An exposed leucine on a helix marks this site on an acyl-CoA dehydrogenase/oxidase N-terminal domain-containing protein from Pseudomonadota. Aspartates, a tyrosine and an arginine lie along the same helix, with small residues and a glycine-rich loop nearby. The binder is a nanobody, numbered sequentially along its chain rather than by an antibody scheme. Every structure and every effect on binding described here is computed, and none is measured.

Target sequence: MALATPTATWFNDDHRLYADSVGRFFADHLVPNIERWNEEEIVERNFWHQAGAAGILGATIPQTHGGAGGGIAFDAITAYEQARCGDNGWGFGIQSIVIGYVQAYATEEQKTRWLPQLASGGKRSLH

Starting nanobody: QVQLVESGGGLVQPGRSLRLSCAASGYTVRFFRMAWYRQAPGKQRELVASINNLGIINYADSVKGRFTISRDNGKNTVYLQMNSLKPEDTAVYYCNVGYDPYWGQGTQVTVSS

Backbone model:
Amino acid sequence: MALATPTATWFNDDHRLYADSVGRFFADHLVPNIERWNEEEIVERNFWHQAGAAGILGATIPQTHGGAGGGIAFDAITAYEQARCGDNGWGFGIQSIVIGYVQAYATEEQKTRWLPQLASGGKRSLH
Amino acid sequence: QVQLVESGGGLVQPGRSLRLSCAASGYTVRFFRMAWYRQAPGKQRELVASINNLGIINYADSVKGRFTISRDNGKNTVYLQMNSLKPEDTAVYYCNVGYDPYWGQGTQVTVSS
Repeated sequence: MALATPTATWFNDDHRLYADSVGRFFADHLVPNIERWNEEEIVERNFWHQAGAAGILGATIPQTHGGAGGGIAFDAITAYEQARCGDNGWGFGIQSIVIGYVQAYATEEQKTRWLPQLASGGKRSLH
Repeated sequence: QVQLVESGGGLVQPGRSLRLSCAASGYTVRFFRMAWYRQAPGKQRELVASINNLGIINYADSVKGRFTISRDNGKNTVYLQMNSLKPEDTAVYYCNVGYDPYWGQGTQVTVSS
């Protein structure tokens, strides 16, 4: 998949609008803080909650567990937009990996308990 | 082609109810934060209610307990149920997807005796 390719057949209007939405969220909430957070080596907890409220953290989680039920392309879009705005300090990629691991290997009770918290930004991956 | 069509506005007396609808085409509402905003004459547009793609809901303080946002993914539609309407709720109401900076025509709600 190449996000820079203008005519990729899998990249539909939902993906395009999602990329725009994520890009605007990052412009408002991530980009102004990149330099300070890199110097402090920490991303504020409020940013994680803002990302959860924007729907960025749970795009691939099934609706039965509190997510949007989208495919992995949505998380790939978020990672692309993060890189494009110049940030590599926010741990979205690790969060996406943890969600994938929980979906693949956790019991239904664990998924019901953990996935909504991860999606809301109330429980960050790996403490 | 992405379009949002707001409907359900009208003239009602104080204390009455209206239900606004936002029908979407060209994208799937399930994947996005959806929101209702309103703008009264001479005032800035303000957020009324939002529901994100996880079902997390936020309301402006002025409407809490009176308004309810909901989403029907099967109909690709977002609703705003407005109860106990007051003259101060008079405004054009707009539906918005994913912080999109472009606004449609909206639907007029007028609360007047």

At the start, the binder's CDR1 covers the target's Asp14, Leu17 and Tyr18 and reaches across to Ala68, Gly70 and Phe74. CDR2 hydrogen-bonds to the target backbone at Gly52, Ala53 and Gly55, while CDR3 meets Leu17, Ser21, Arg24 and Ala54. Each variant carries one or more swaps in the binder and is compared with the parent, the best design up to that point.

T28P + F31Y + P101L is predicted to diminish binding sharply. In the parent, Thr28 hydrogen-bonds to the target's Asp14, Phe31 lies against Asp14, Gly70 and Phe74, and Pro101 in CDR3 rests on Arg24. The variant cannot be placed reliably. Proline lacks both a hydroxyl and a backbone NH, and tyrosine adds a polar tip, but no single swap can be blamed.

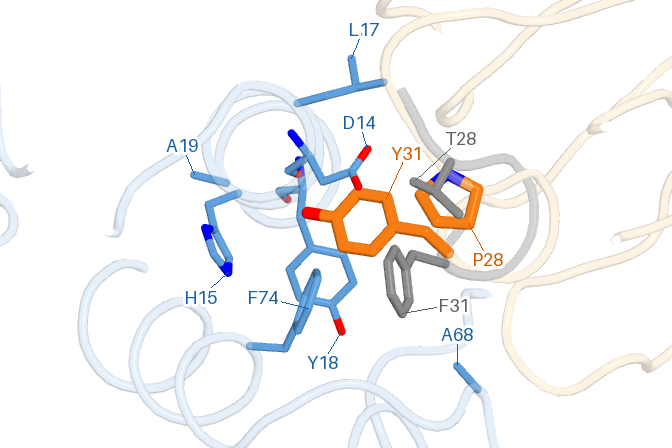
F31Y and T28P overlaid on the parent's pose near Asp14, Tyr18 and Phe74, with old side chains gray, new ones orange and target residues blue. In every panel, a dashed line is a polar contact in that particular model; only those that persist from model to model count as bonds in the text.

With G26S + F31R + F32K, all in CDR1, predicted affinity is far lower. The binder's Gly26 only grazes the target's Asp13, whereas Phe32 covers Asp14, Leu17 and Tyr18. No dependable pose emerges. Positive charges might seem to suit the aspartates, but they replace rings that cover largely nonpolar surface, which is the likelier problem.

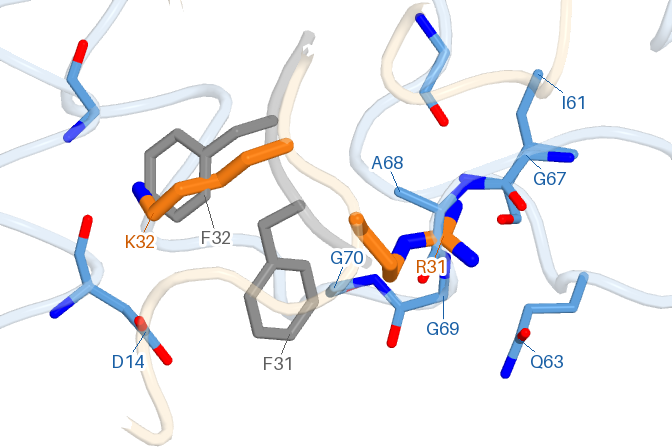
F31R and F32K overlaid on the parent's pose near the target's Asp14, Tyr18 and Ala68.

R33F + I56R ranks higher and becomes the parent. In CDR1, Phe33 brushes the target's Ala53 and Ala54, where arginine only skimmed Ala54. In CDR2, position 56 moves from the target's Ser120 to Ala53. Elsewhere, the binder's Val2 and Tyr102 gain contact with Leu17, and Asp100 takes over from Gly98 in hydrogen-bonding to Ser21. An uncharged ring plausibly suits the alanines, though neither swap is tested alone.

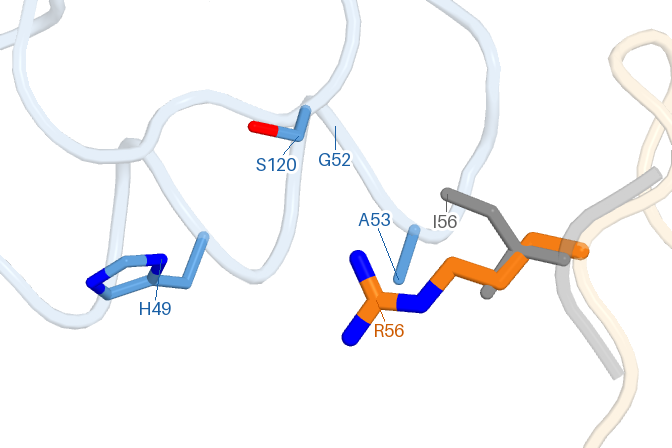
I56R beside the target's Gly52, Ala53 and Ser120.

F31H + F32M + V97I is expected to reduce affinity greatly. The parent's Phe31 sits by the target's Phe74, and both Phe32 and CDR3's Val97 touch Leu17. The variant's position is uncertain. Methionine and isoleucine stay hydrophobic, so polar histidine is a natural suspect, but altered shapes around Leu17 could also matter.

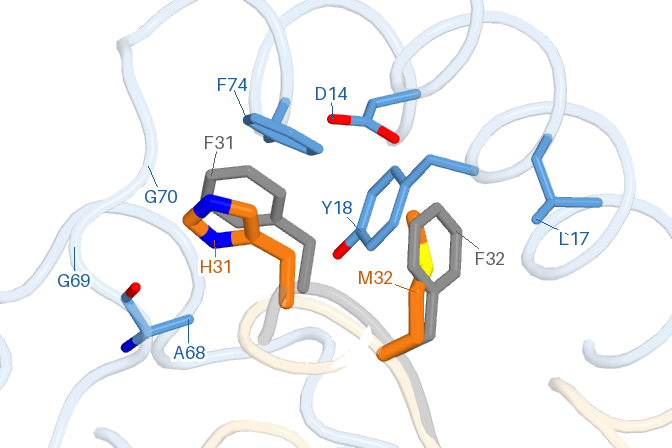
F31H and F32M overlaid on the parent's pose near the target's Leu17, Tyr18 and Phe74.

The single swap R30Y ranks far lower. Arg30 in CDR1 leans on the target's Gln63 and donates a hydrogen bond to the backbone of Ala68, while the tyrosine variant has no trustworthy pose. A long, flexible donor can probably reach this loop carbonyl in a way that a stiff ring cannot.

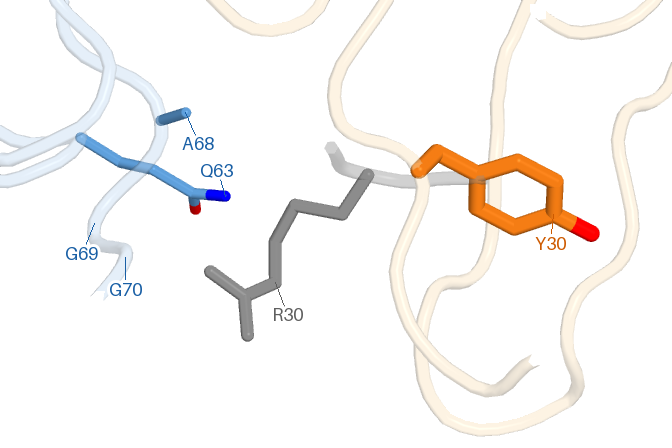
R30Y beside the target's Gln63, Ala68 and Gly70.

L54G is predicted to boost binding, and it is carried forward. Leu54 in CDR2 presses against the target's Gly55, Gly58, Gly66, Gly67 and Ala119, whereas glycine only brushes Gly66 and Gly67. The reduced contact does not itself explain a gain. The leucine may crowd the target's loop, or glycine may let CDR2 turn more comfortably.

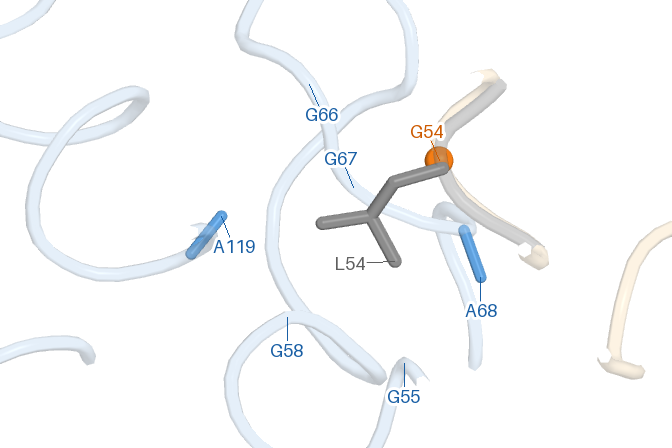
L54G among the target's Gly55, Gly58, Gly66, Gly67 and Ala119.

Predicted affinity is much lower for F31S + F32P + D100N, which finds no settled position. Both CDR1 rings disappear, and proline constrains the backbone. In CDR3, the parent's Asp100 hydrogen-bonds to the target's Ser21 and forms a salt bridge with Arg24, although it lies close to the like-charged Asp20. Asparagine would remove the repulsion and the salt bridge together.

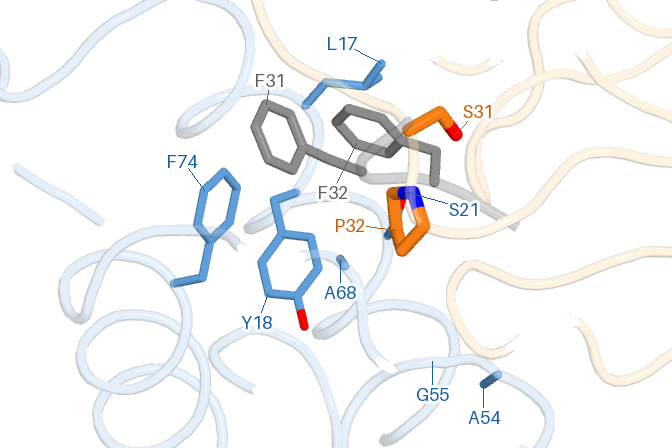
F32P and F31S overlaid on the parent's pose near the target's Leu17, Tyr18 and Phe74.

F31S alone is also predicted to be very harmful. The binder's Phe31 spans the target's Asp14, Gly70 and Phe74, and with serine there the complex cannot be modelled with confidence. This swap is thus enough for a large drop, probably because a short, polar side chain leaves that surface uncovered.

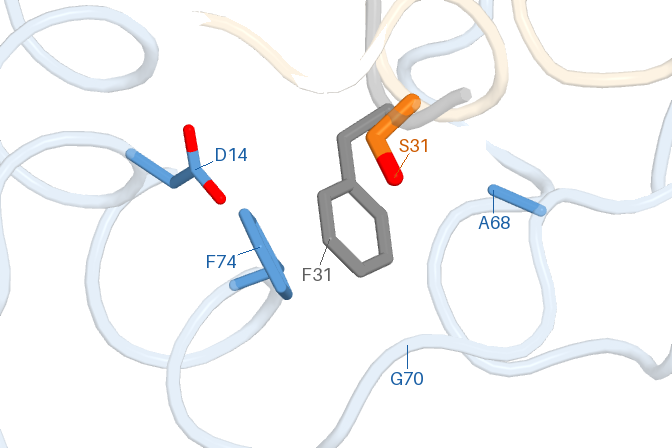
F31S overlaid on the parent's pose near the target's Asp14, Gly70 and Phe74.

F32G + G98Q + Y102F is expected to reduce affinity steeply, and its pose is unresolved. The binder loses the Phe32 side chain over the target's Leu17 and Tyr18, and gains bulk at Gly98, which lies just off Ser21. Either change looks more disruptive than taking the hydroxyl from Tyr102, the CDR3 residue against Leu17, but their effects are not separated.

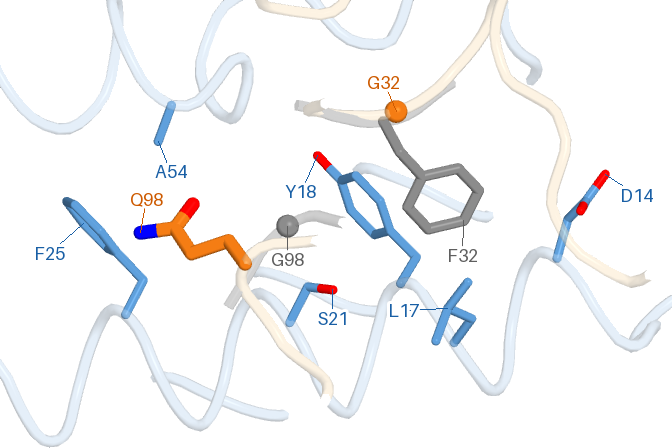
F32G and G98Q overlaid on the parent's pose near the target's Leu17, Tyr18 and Ser21.

N53L, in CDR2, ranks well below the parent. Leucine keeps the asparagine's contacts with the target's Gly55 and Ala68 but cannot hydrogen-bond to the Gly55 backbone. The binder's Asn52 also loses contact with Gly55, and Arg56 with Ala53. Similar size is apparently not enough where the target's backbone needs a polar partner.

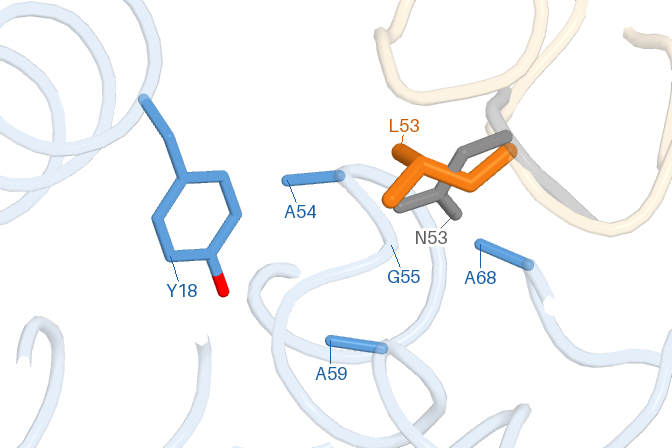
N53L beside the target's Tyr18, Gly55 and Ala68.

T28S + F31M + F32L is expected to enhance affinity and gives the next parent. Met31 keeps contact with the target's Gly70 and Phe74 and trades Asp14 for Ala59 and Ala68. Leu32 stays on Leu17 and Tyr18 but also leaves Asp14, and Ser28 lacks the threonine's hydrogen bonds to that aspartate.

The rest of the binder adjusts: Tyr27 meets the target's Asp13, Arg56 shifts from Ala53 to Ser120, and Gly98 regains its backbone hydrogen bond to Ser21. Arg30 leaves Gln63, and Asp100 loses its salt bridge to Arg24. Flexible hydrophobic side chains may fit this surface better than rings do, although the credit belongs to the swaps as a group.

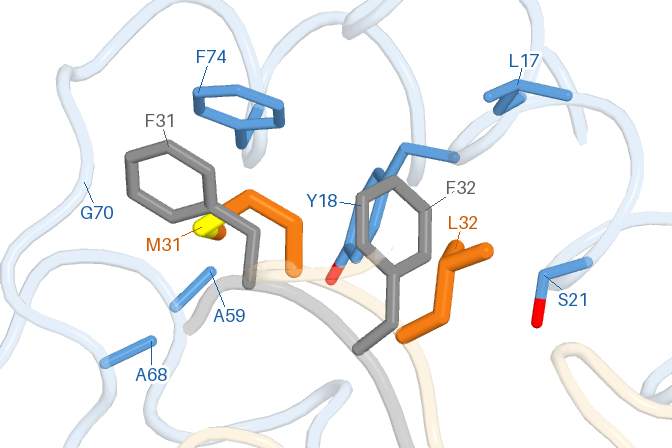
F31M and F32L among the target's Leu17, Tyr18, Ala59, Ala68 and Phe74.

For F33W + R56T + G98F, predicted affinity is far lower and the placement doubtful. The parent's Phe33 rests on the target's Ala53 and Ala54, Arg56 touches Ser120, and the Gly98 backbone hydrogen-bonds to Ser21 and Arg24. Larger rings at 33 and 98 could hold the binder away from these helices, though neither is isolated.

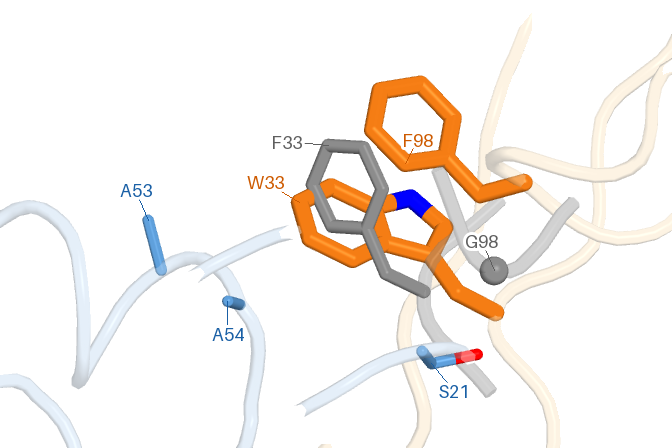
F33W and G98F beside the target's Ser21, Ala53 and Ala54.

D100T is predicted to diminish binding severely. The binder's Asp100 now has only slight contact with the target's Arg24, and threonine lightly touches Leu17, Asp20 and Arg24. The clearer change is nearby, where Gly98 loses its hydrogen bonds to Ser21 and Arg24. Aspartate may support the shape of CDR3, or help through its charge without a direct salt bridge.

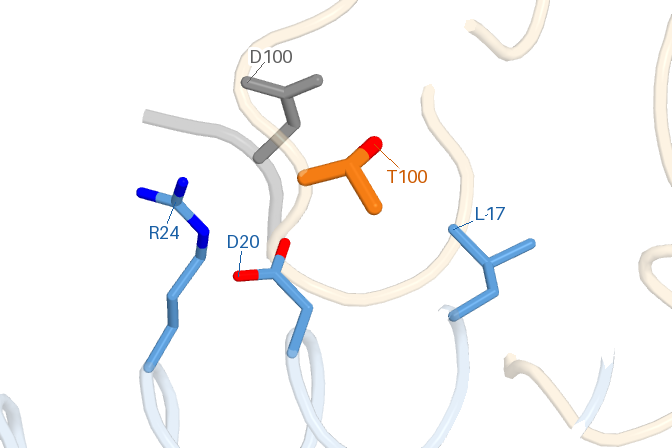
D100T near the target's Leu17, Asp20 and Arg24.

N53T + Y99K ranks far lower, with no convincing fit to the target. Threonine may be too short to reproduce the hydrogen bond from the binder's Asn53 to the target's Gly55. In CDR3, Tyr99 lies against Arg24, Phe25 and Ala54, so lysine would remove a ring and put a positive charge beside an arginine. Either could account for the drop.

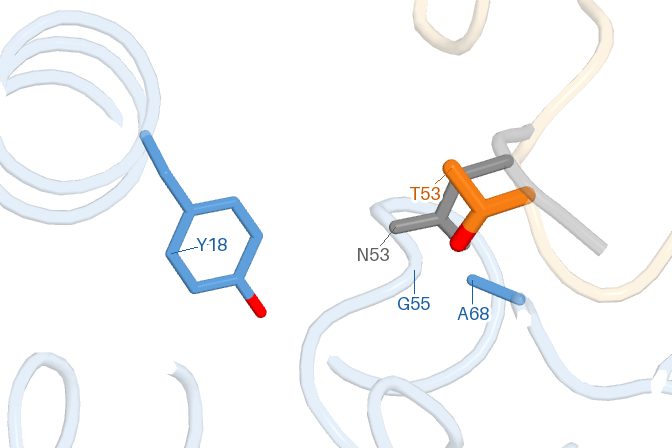
N53T overlaid on the parent's pose near the target's Tyr18, Gly55 and Ala68.

Changing CDR3 with G98N + D100S + P101I is predicted to be highly harmful. The parent's Gly98, Asp100 and Pro101 all face the target's Arg24, and Gly98 also bonds to Ser21. No reliable pose remains. Glycine and proline have unusual backbone preferences, so replacing both may reshape the loop.

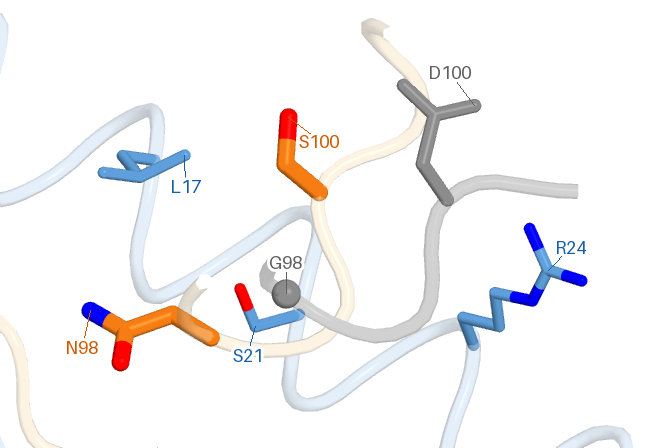
G98N and D100S near the target's Leu17, Ser21 and Arg24.

S28A + N52I + N53L is expected to reduce affinity markedly, and the variant is not placed with any certainty. The binder's Ser28 only skims the target's Asp14 and Leu17, but Asn52 and Asn53 hydrogen-bond to the backbone of Gly52, Ala53 and Gly55, which hydrocarbon side chains cannot do. N53L alone ranks far lower in an earlier parent and may be sufficient here.

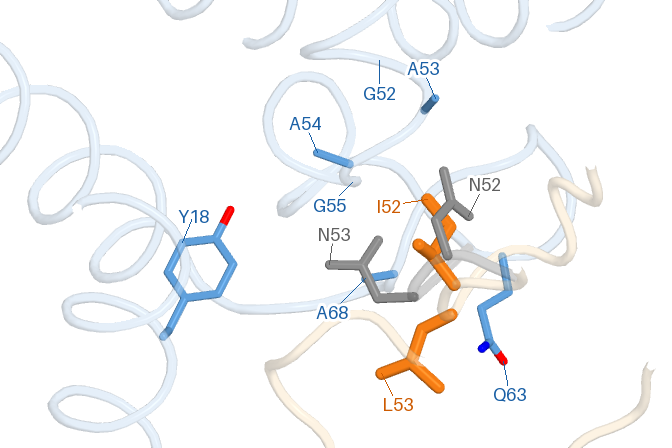
N53L and N52I overlaid on the parent's pose near the target's Gly52, Ala53 and Gly55.

R56S is predicted to be harmless, ranking about level with the parent, which stays unchanged. The binder's Arg56 touches the target's Ser120, while serine makes no lasting contact. That contact therefore seems dispensable, which hints that R33F matters more in the earlier pair, though losing Ile56 could also help.

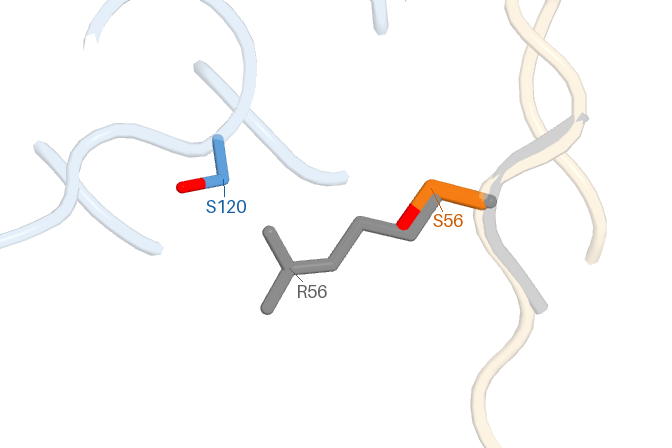
R56S near the target's Ser120.

With N58M + Y99W, predicted affinity is much lower. Position 58 in CDR2 just grazes the target's Ala53 before and after. Trp99 keeps the tyrosine's contacts with Arg24, Phe25 and Ala54 and adds His29, but the binder's Gly98 loses its bond to Ser21 and Arg56 leaves Ser120. The larger ring may displace CDR3, although methionine cannot be ruled out.

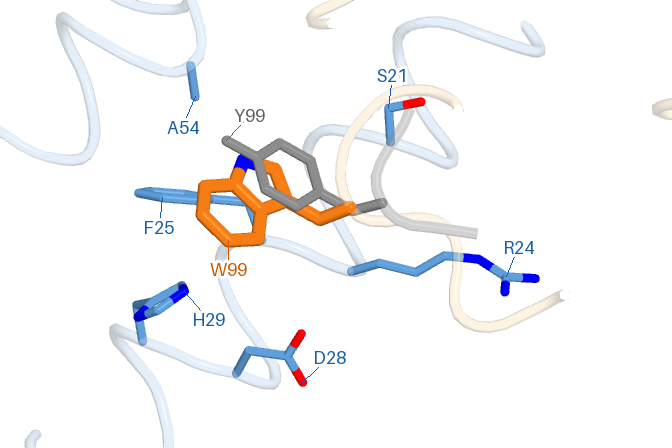
Y99W among the target's Ser21, Arg24, Phe25, His29 and Ala54.

N52L + G54R is predicted to diminish binding drastically, leaving the pose undetermined. Leucine cannot supply the hydrogen bonds from the binder's Asn52 to the target's Gly52 and Ala53. Arginine restores bulk beside Gly66, Gly67 and Ala68, where glycine already outranks leucine. Both are plausible causes.

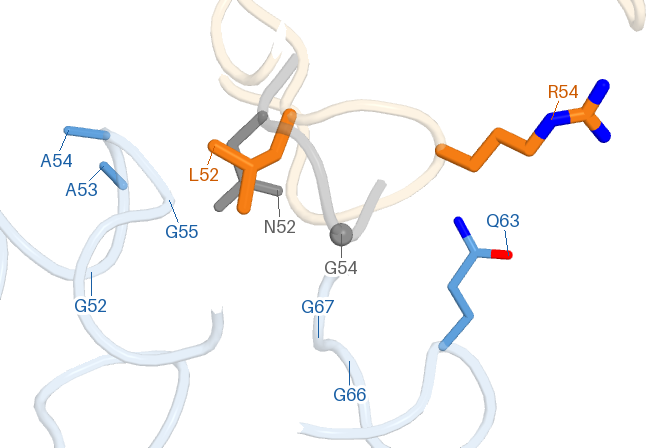
N52L and G54R overlaid on the parent's pose near the target's Gly52, Ala53, Gly66 and Gly67.

The best design overall carries T28S + F31M + F32L + R33F + L54G + I56R. It ranks far higher than the start, and its interface is predicted with confidence.

Final nanobody: QVQLVESGGGLVQPGRSLRLSCAASGYSVRMLFMAWYRQAPGKQRELVASINNGGRINYADSVKGRFTISRDNGKNTVYLQMNSLKPEDTAVYYCNVGYDPYWGQGTQVTVSS

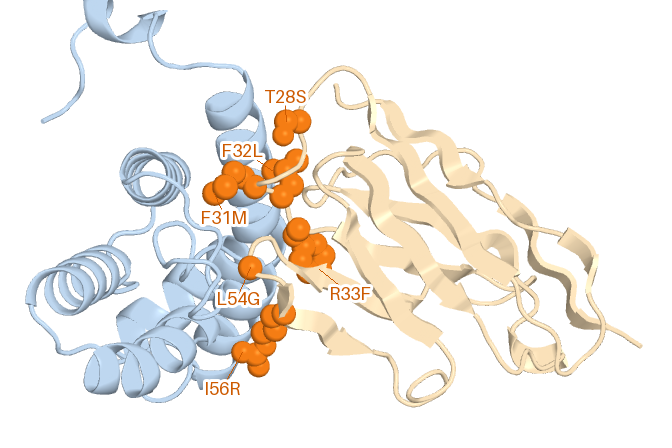
The whole final complex, with the target pale blue, the binder pale orange and side chains that differ from the start as orange spheres.

For this target, the predictions favor hydrophobic cover from CDR1: methionine at binder position 31 against the target's Ala59, Ala68, Gly70 and Phe74, leucine at 32 over Leu17 and Tyr18, and phenylalanine at 33 on Ala53 and Ala54. The binder's Val2 and Tyr27 add to the cover of Leu17. Variants with a polar or charged residue at 31 all rank far lower, as does the one with tyrosine in place of Arg30.

In CDR2, they favor asparagines at 52 and 53 to pair with the target's backbone, and glycine at 54 facing its glycine-rich loop. Position 56 accepts serine as readily as arginine. In CDR3, they favor keeping Gly98, Tyr99, Asp100 and Pro101 along the target's Ser21, Arg24 and Phe25, although only Asp100 is tested alone. The changes to avoid are hydrocarbon side chains in place of the CDR2 asparagines and, less certainly, added bulk at 98 or 99.